Q: What is the target?

A: A bacterial transcriptional regulator, possibly just one domain of it. The site takes in a short loop and parts of the nearby helices, mixing aromatic and charged side chains.

Q: The binder is a nanobody, numbered sequentially along its chain. Here are the sequences.

Target: MGFVSKEKFAVEVGKRIKKYREEAGMSQEELAHKCEMYRTYIGHLENGRYSPSAYILMKIAKSLKTPIQNLYP

Starting binder: QVQLVESGGGLVQPGGSLRLSCAASGSISSLNAVGWYRQAPGEQRESVASMDSRGSTDYADSVKGRFTISRDNAKNTVALQMNSLKPEDTAVYYCHAERWTSSDFYAYWGQGTQVTVSS

The two are predicted to dock like this:
């Protein structure tokens, strides 16, 4: 079976969130404010500790002004 | 399924202090973080302070050293001690709680309490 693990997938999504956040010049605090989340949750997402739902990922992509597909590996 | 009720807002002079309290009820054992957001007129909401279930705190840079978040587990309350208040702290303060699962994110908001810092 060739599927990546959910844990490895979450790590890759988190890396992409961080990449596009830094490219947008946003701190974790700024992104958290735009998404109405705590900064600690954004930090956990970027470190791959949680996977966002499709809805949460859409909020993040919109707040970053990036197409949602950029956040998927 | 989670209810948050704020209290303690009011009018205070610059340099003064206020203590906000947030009472949480309902399915609160699974909350990962509780704390405070605020919104001033014409501004976006901003996180002020939060505490996770392990007691780790996070503060906005604008309030560090002046505000202290604390928890009373016996009463299921989270408090925000606000010292050295400035006019720019004027805002509606919202209790805000989050639950994080492996597949989803849940957010809960109180109705807000007004804090006005004015001479």
């Amino acid at each position: 079976m060739g599927f990546v693990s959910k844990e490895k997938f979450a790590v890759e999504v988190g890396k992409r969130i961080k990449k596009y956040r830094e490219e947008a010049g946003m701190s974790q605090e700024e992104l958290a404010h735009k998404c109405e989340m705590y900064r600690t949750y954004i930090g956990h997402l970027e470190n791959g500790r949680y996977s966002p739902s499709a809805y949460i990922l859409m909020k993040i992509a919109k707040s970053l002004k990036t197409p949602i597909q950029n956040l998927y590996p | 399924q989670v209810q948050l009720v704020e209290s303690g807002g009011g009018l205070v002079q610059p340099g003064g202090s206020l203590r906000l309290s947030c009472a949480a009820s309902g399915s609160i054992s699974s909350l990962n973080a509780v704390g405070w957001y605020r919104q001033a007129p014409g501004e976006q909401r901003e996180s002020v302070a939060s505490m996770d279930s392990r007691g780790s705190t996070d503060y906005a840079d604008s309030v560090k050293g002046r505000f202290t978040i604390s928890r009373d587990n016996a009463k299921n309350t989270v408090a925000l001690q606000m010292n050295s208040l400035k006019p720019e702290d004027t805002a509606v303060y919202y209790c805000h709680a989050e639950r994080w699962t492996s597949s989803d994110f849940y957010a809960y908001w109180g109705q807000g309490t007004q804090v006005t810092v004015s001479s």

How do they meet?

A: Everything here, structures and binding effects alike, is predicted, with no binder made or tested. The binder's Ala33, Gly35, Ser50, His96 and Glu98 gather around target Tyr38. Its CDR3 reaches target Met37, Tyr41 and Ile56, and its framework Arg45 forms a salt bridge with target Glu36.

Q: Taking that as the working design, what does G35T/S50D/S102L/F105V do?

A: Predicted binding is greatly reduced. Binder Gly35 and Ser50 originally meet target Tyr38, Ser102 grazes target Tyr50 and Ser51, and Phe105 rests against target Met37, Tyr41 and Ile56. The mutant has no reliable modelled placement, and no single change can be blamed.

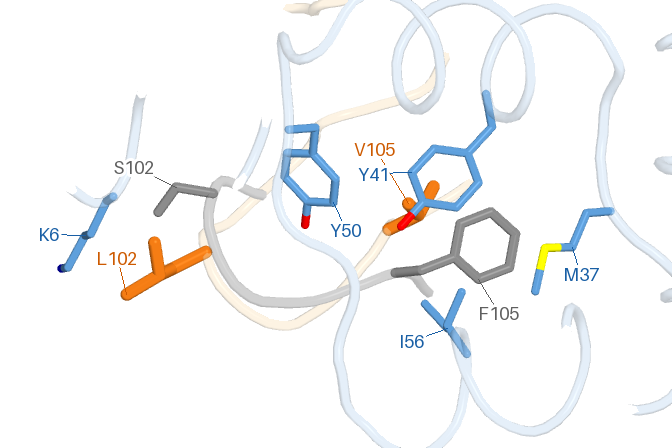
F105V and S102L near target Lys6, Met37, Tyr41, Tyr50 and Ile56, with old side chains gray, new ones orange and target residues blue. Here and below, any dashes link polar atoms that lie close in one sampled model; the text follows the consensus of the predictions, so the two can differ.

Q: And F105Y alone, in CDR3?

A: It reduces predicted binding and leaves the binder's position uncertain. Tyrosine adds a hydroxyl to the ring lying against target Met37, Tyr41 and Ile56, and that greasy patch may offer it no partner.

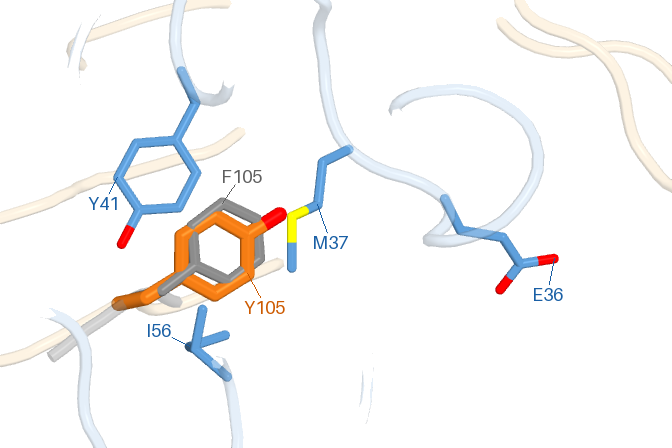
F105Y beside target Glu36, Met37, Tyr41 and Ile56.

Q: How does V34M/D58P/E98Q/F105I fare?

A: Predicted binding is improved, and this becomes the working design. Binder Ile105 covers the same patch as phenylalanine. Gln98 stays against target Tyr38 but hydrogen-bonds to the backbone of target Glu36 instead of Tyr38. Pro58 trades a salt bridge with target Arg39 for contact with target Glu29, while Met34, like valine, only brushes Tyr38. Elsewhere, binder Asp52 and His96 gain hydrogen bonds to target Thr40 and Tyr38, and the framework loosens its hold on Tyr38. The gain belongs to the changes as a group.

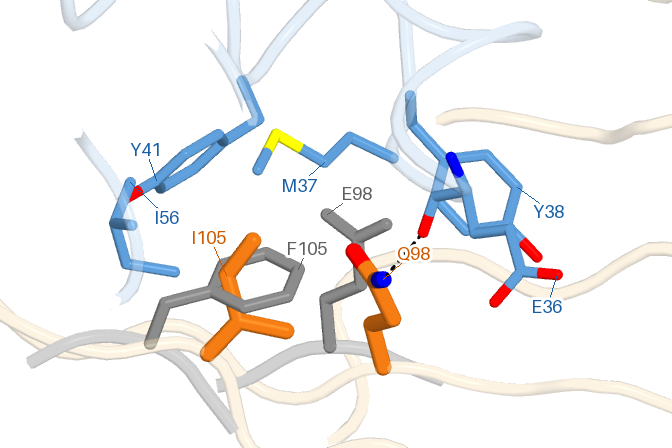
E98Q and F105I with target Glu36, Met37, Tyr38, Tyr41 and Ile56.

Q: What if I105F puts the phenylalanine back?

A: Predicted binding drops sharply. Isoleucine sits against target Met37, Tyr41 and Ile56, but with the ring restored no dependable arrangement emerges. Since phenylalanine occupies that patch in the starting binder, the preference probably depends on the accompanying changes.

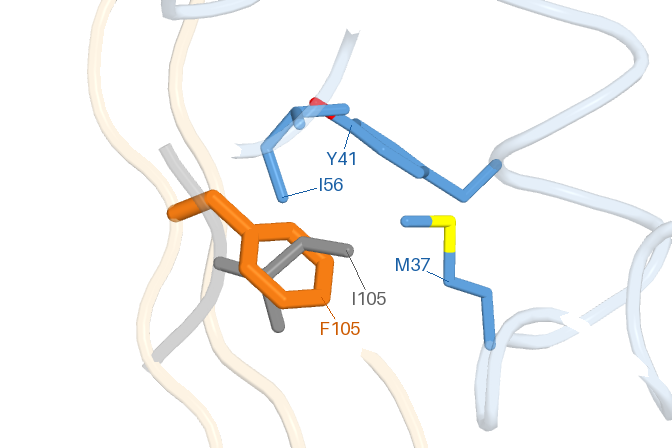
I105F next to target Met37, Tyr41 and Ile56.

Q: What about G35R, in CDR1?

A: Predicted binding is reduced. Binder Gly35 hydrogen-bonds through its backbone to target Tyr38. The mutant cannot be placed with confidence, plausibly because a long, charged side chain crowds that close approach.

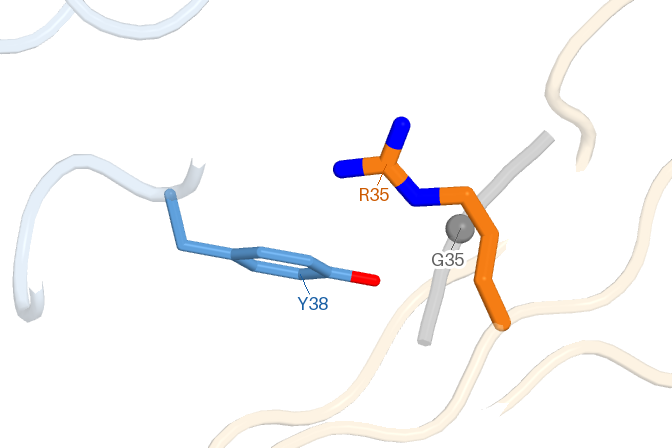
G35R beside target Tyr38.

Q: And reversing the CDR3 glutamine with Q98E?

A: That brings a large reduction in predicted binding, with no trustworthy model of the complex. Binder Gln98 touches target Tyr38 and hydrogen-bonds to the backbone of target Glu36. Its amide can donate to a carbonyl, which glutamate cannot, and the added charge may repel Glu36. The starting binder accommodates glutamate with a different hydrogen bond, so context seems to matter again.

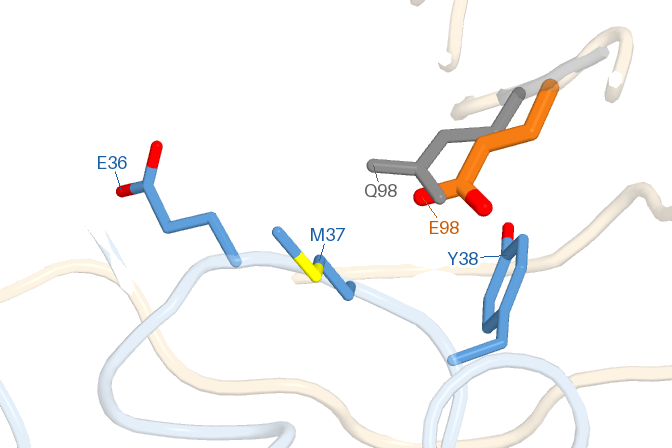
Q98E with target Glu36, Met37 and Tyr38.

Q: What comes of D52Y/R54E/Q98F/I105Y?

A: Predicted binding is greatly reduced. The changes remove the side chains that hydrogen-bond to target Thr40 and the Glu36 backbone, and put tyrosine at binder position 105. Replacing binder Arg54, which sits near the like charge of target Arg39, looks sensible, but the mutant's placement is unresolved and the effects cannot be separated.

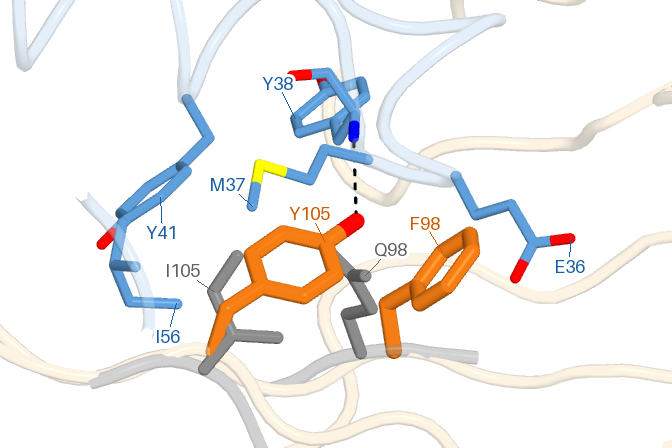
I105Y and Q98F among target Glu36, Met37, Tyr38, Tyr41 and Ile56.

Q: What does P58Y do in CDR2?

A: Predicted binding is essentially unchanged. Tyrosine leans on target Glu29 as proline does, so the larger ring appears to add little. The working design keeps Pro58.

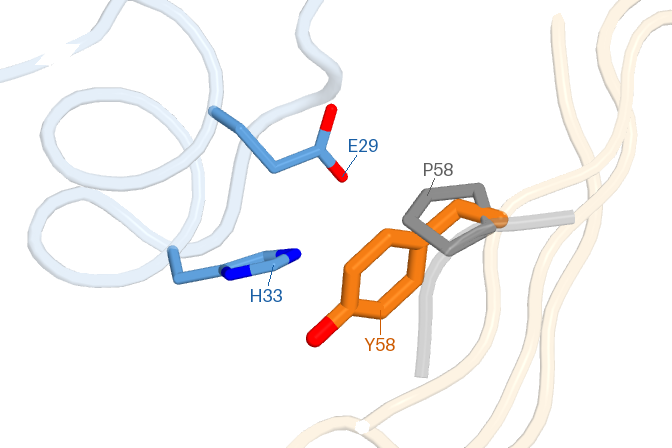
P58Y near target Glu29 and His33.

Q: How about S50D/S102W?

A: The pair improves predicted binding and joins the working design. In CDR2, Asp50 keeps serine's contact with target Tyr38 and adds a hydrogen bond to target His33. In CDR3, Trp102 preserves the backbone pairing with target Ser51 and spreads its broad ring over target Lys6, Ala10, Arg49, Tyr50 and Ser51. Binder Trp100 also gains contact with target Tyr50. Either change could be responsible, or both.

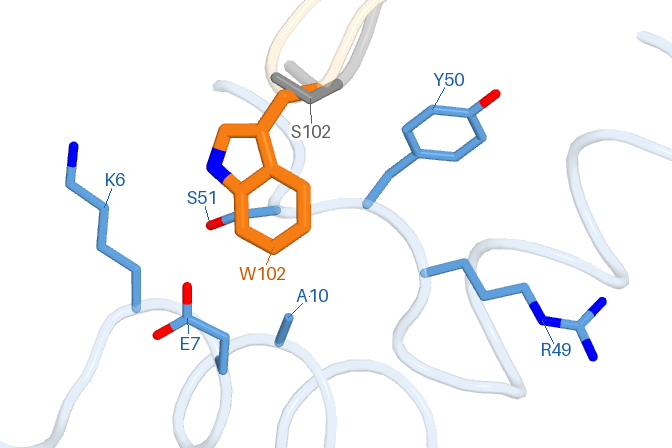
S102W with target Lys6, Glu7, Ala10, Arg49, Tyr50 and Ser51.

Q: What happens with I105M?

A: It leaves predicted binding about the same. Methionine covers target Met37, Tyr41 and Ile56 as isoleucine does, suggesting that either nonaromatic, hydrophobic chain fits. Binder Trp102 picks up target Glu7, while binder Ser103 loses its backbone pairing with target Ser53. Ile105 stays.

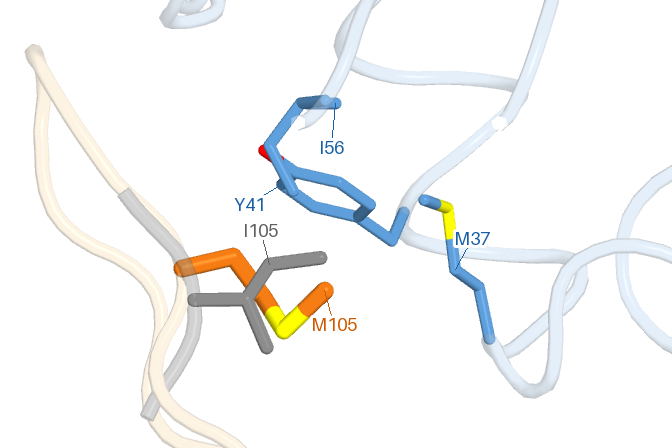
I105M against target Met37, Tyr41 and Ile56.

Q: And A33N/T101L, in CDR1 and CDR3?

A: Predicted binding falls steeply, and no clear placement survives. Binder Ala33 lies against target Tyr38, whereas Thr101 only skims target Tyr50. A larger, polar asparagine might crowd Tyr38, but the leucine cannot be ruled out.

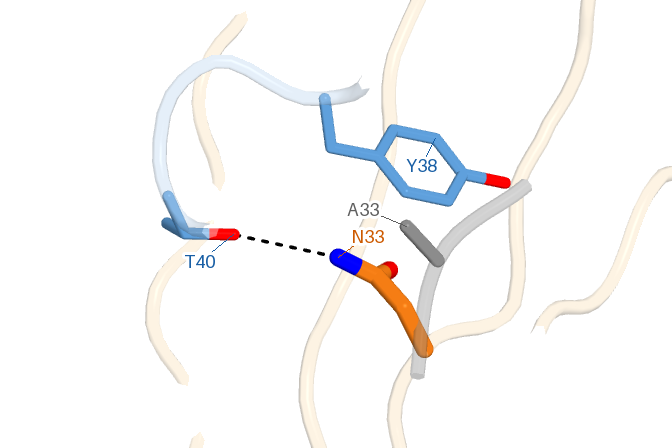
A33N near target Tyr38 and Thr40.

Q: What does R54D do in CDR2?

A: Predicted binding is greatly improved, and the change enters the working design. Binder Arg54 has no consistent partner at this stage. Aspartate forms a salt bridge with target Arg39 and nestles against target Thr40. Neighboring binder Asp52 gains contact with target Tyr38 and hydrogen bonds to the backbone of Arg39 and Thr40. Complementing the target's positive charge seems to settle the whole loop.

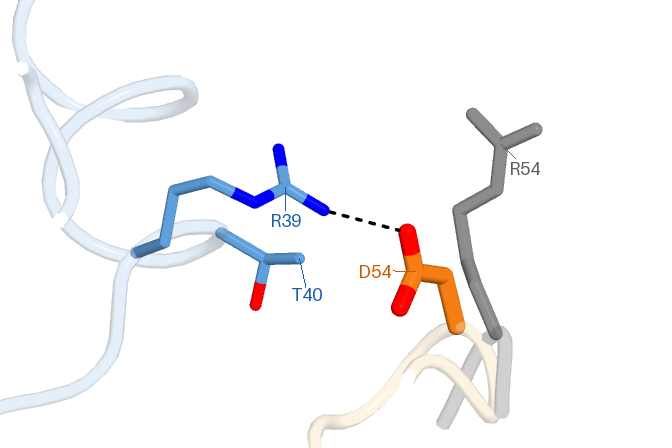
R54D with target Arg39 and Thr40.

Q: And D54G at the same position?

A: This reduces predicted binding. Glycine loses the salt bridge and hardly reaches target Thr40. Hydrogen bonds from binder Asp52 to the target Arg39 backbone and from binder Ser53 to Thr40 also disappear. Aspartate therefore seems to contribute more than the mere absence of arginine.

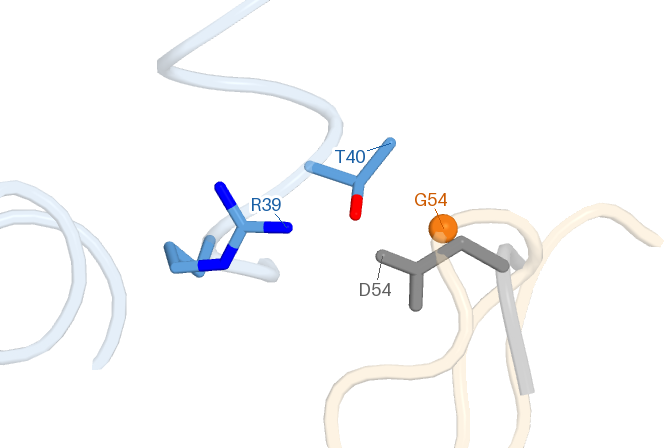
D54G beside target Arg39 and Thr40.

Q: What is the result of D50S/H96F/T101I/I105A?

A: A large reduction in predicted binding, with no settled structure for the complex. The changes remove the carboxylate that bonds to target His33, the histidine ring that bonds to target Tyr38, and most of the side chain covering target Met37, Tyr41 and Ile56. Binder Thr101 has little contact to lose. Their individual costs are unknown.

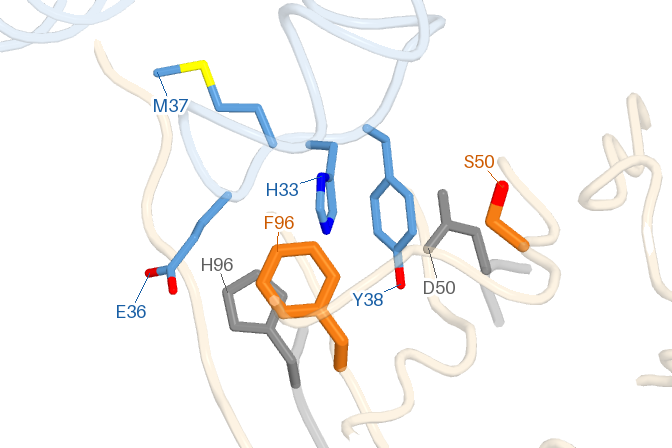
H96F and D50S with target His33, Glu36, Met37 and Tyr38.

Q: What about D50Y/D52V, both in CDR2?

A: Predicted binding is much reduced. The binder's new Tyr50 keeps contact with target Tyr38 but gives up target His33, hydrogen-bonding instead to target Thr40 and the backbone of Arg39 and Thr40. Binder Val52 touches Thr40 without aspartate's hydrogen bonds. CDR3 gains bonds to target Ser53, but the Gly35 bond to target Tyr38 and the Arg45 salt bridge to target Glu36 are lost. The new contacts apparently fail to repay those losses.

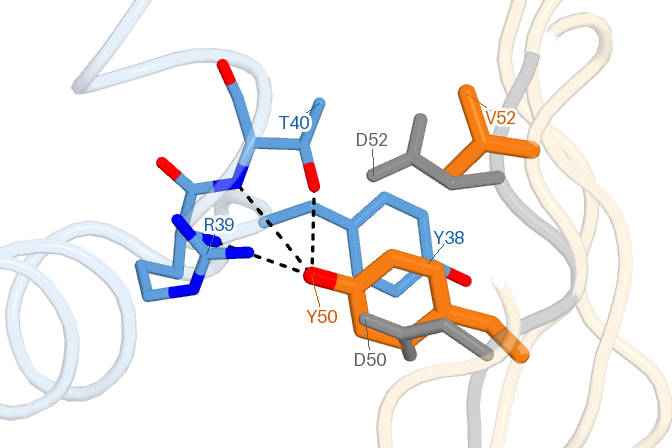
D50Y and D52V near target Tyr38, Arg39 and Thr40, with the old binder laid onto the new pose.

Q: And D50S/Q98E?

A: Here predicted binding is greatly reduced. Both binder residues still touch target Tyr38, but their hydrogen bonds to target His33 and the Glu36 backbone vanish. Binder Ser47 also loses its bond to His33, and Trp109 its contact with Glu36. This fits the effect of Q98E alone, though the serine's share is unclear.

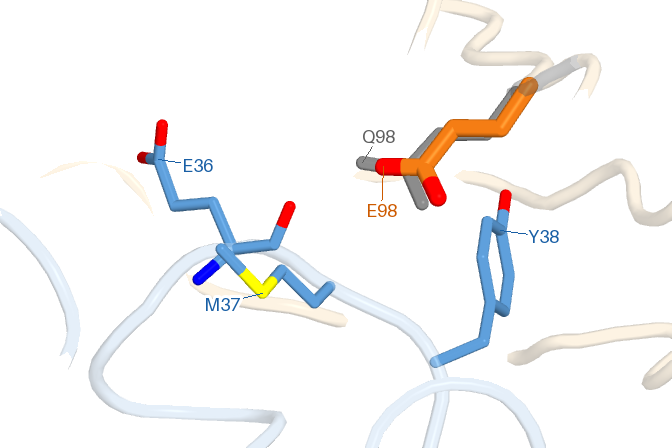
Q98E beside target Glu36, Met37 and Tyr38.

Q: Which design is best overall?

A: The one carrying V34M/S50D/R54D/D58P/E98Q/S102W/F105I. Its predicted binding is greatly improved over the start, and its interface is modelled with confidence.

Final binder: QVQLVESGGGLVQPGGSLRLSCAASGSISSLNAMGWYRQAPGEQRESVADMDSDGSTPYADSVKGRFTISRDNAKNTVALQMNSLKPEDTAVYYCHAQRWTWSDIYAYWGQGTQVTVSS

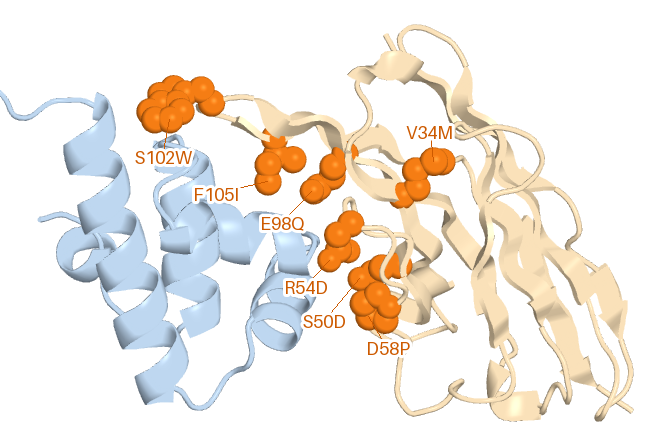
The whole final complex, with the target pale blue, the binder pale orange and side chains that differ from the start as orange spheres.

Q: So what does this target want from a binder?

A: The predictions favor a close fit around target Tyr38, made by small binder Ala33 and Gly35 together with His96 and Gln98. That glutamine also bonds to the backbone of target Glu36, whose charge is met by framework Arg45.

They favor an acidic CDR2, with Asp50 facing target His33, Asp52 bonding around target Thr40, and Asp54 pairing with target Arg39, the best-supported single gain. In CDR3, they favor isoleucine or methionine at 105 against target Met37, Tyr41 and Ile56. Trp100 covers target Tyr41, His44 and Tyr50, and Trp102 extends toward target Lys6 and Arg49, though its benefit appears only alongside Asp50. Position 58 accepts proline or tyrosine.

In this binder, the predictions argue against arginine at 35, arginine or glycine at 54, glutamate at 98, an aromatic ring at 105, and giving up the aspartates at 50 and 52 together.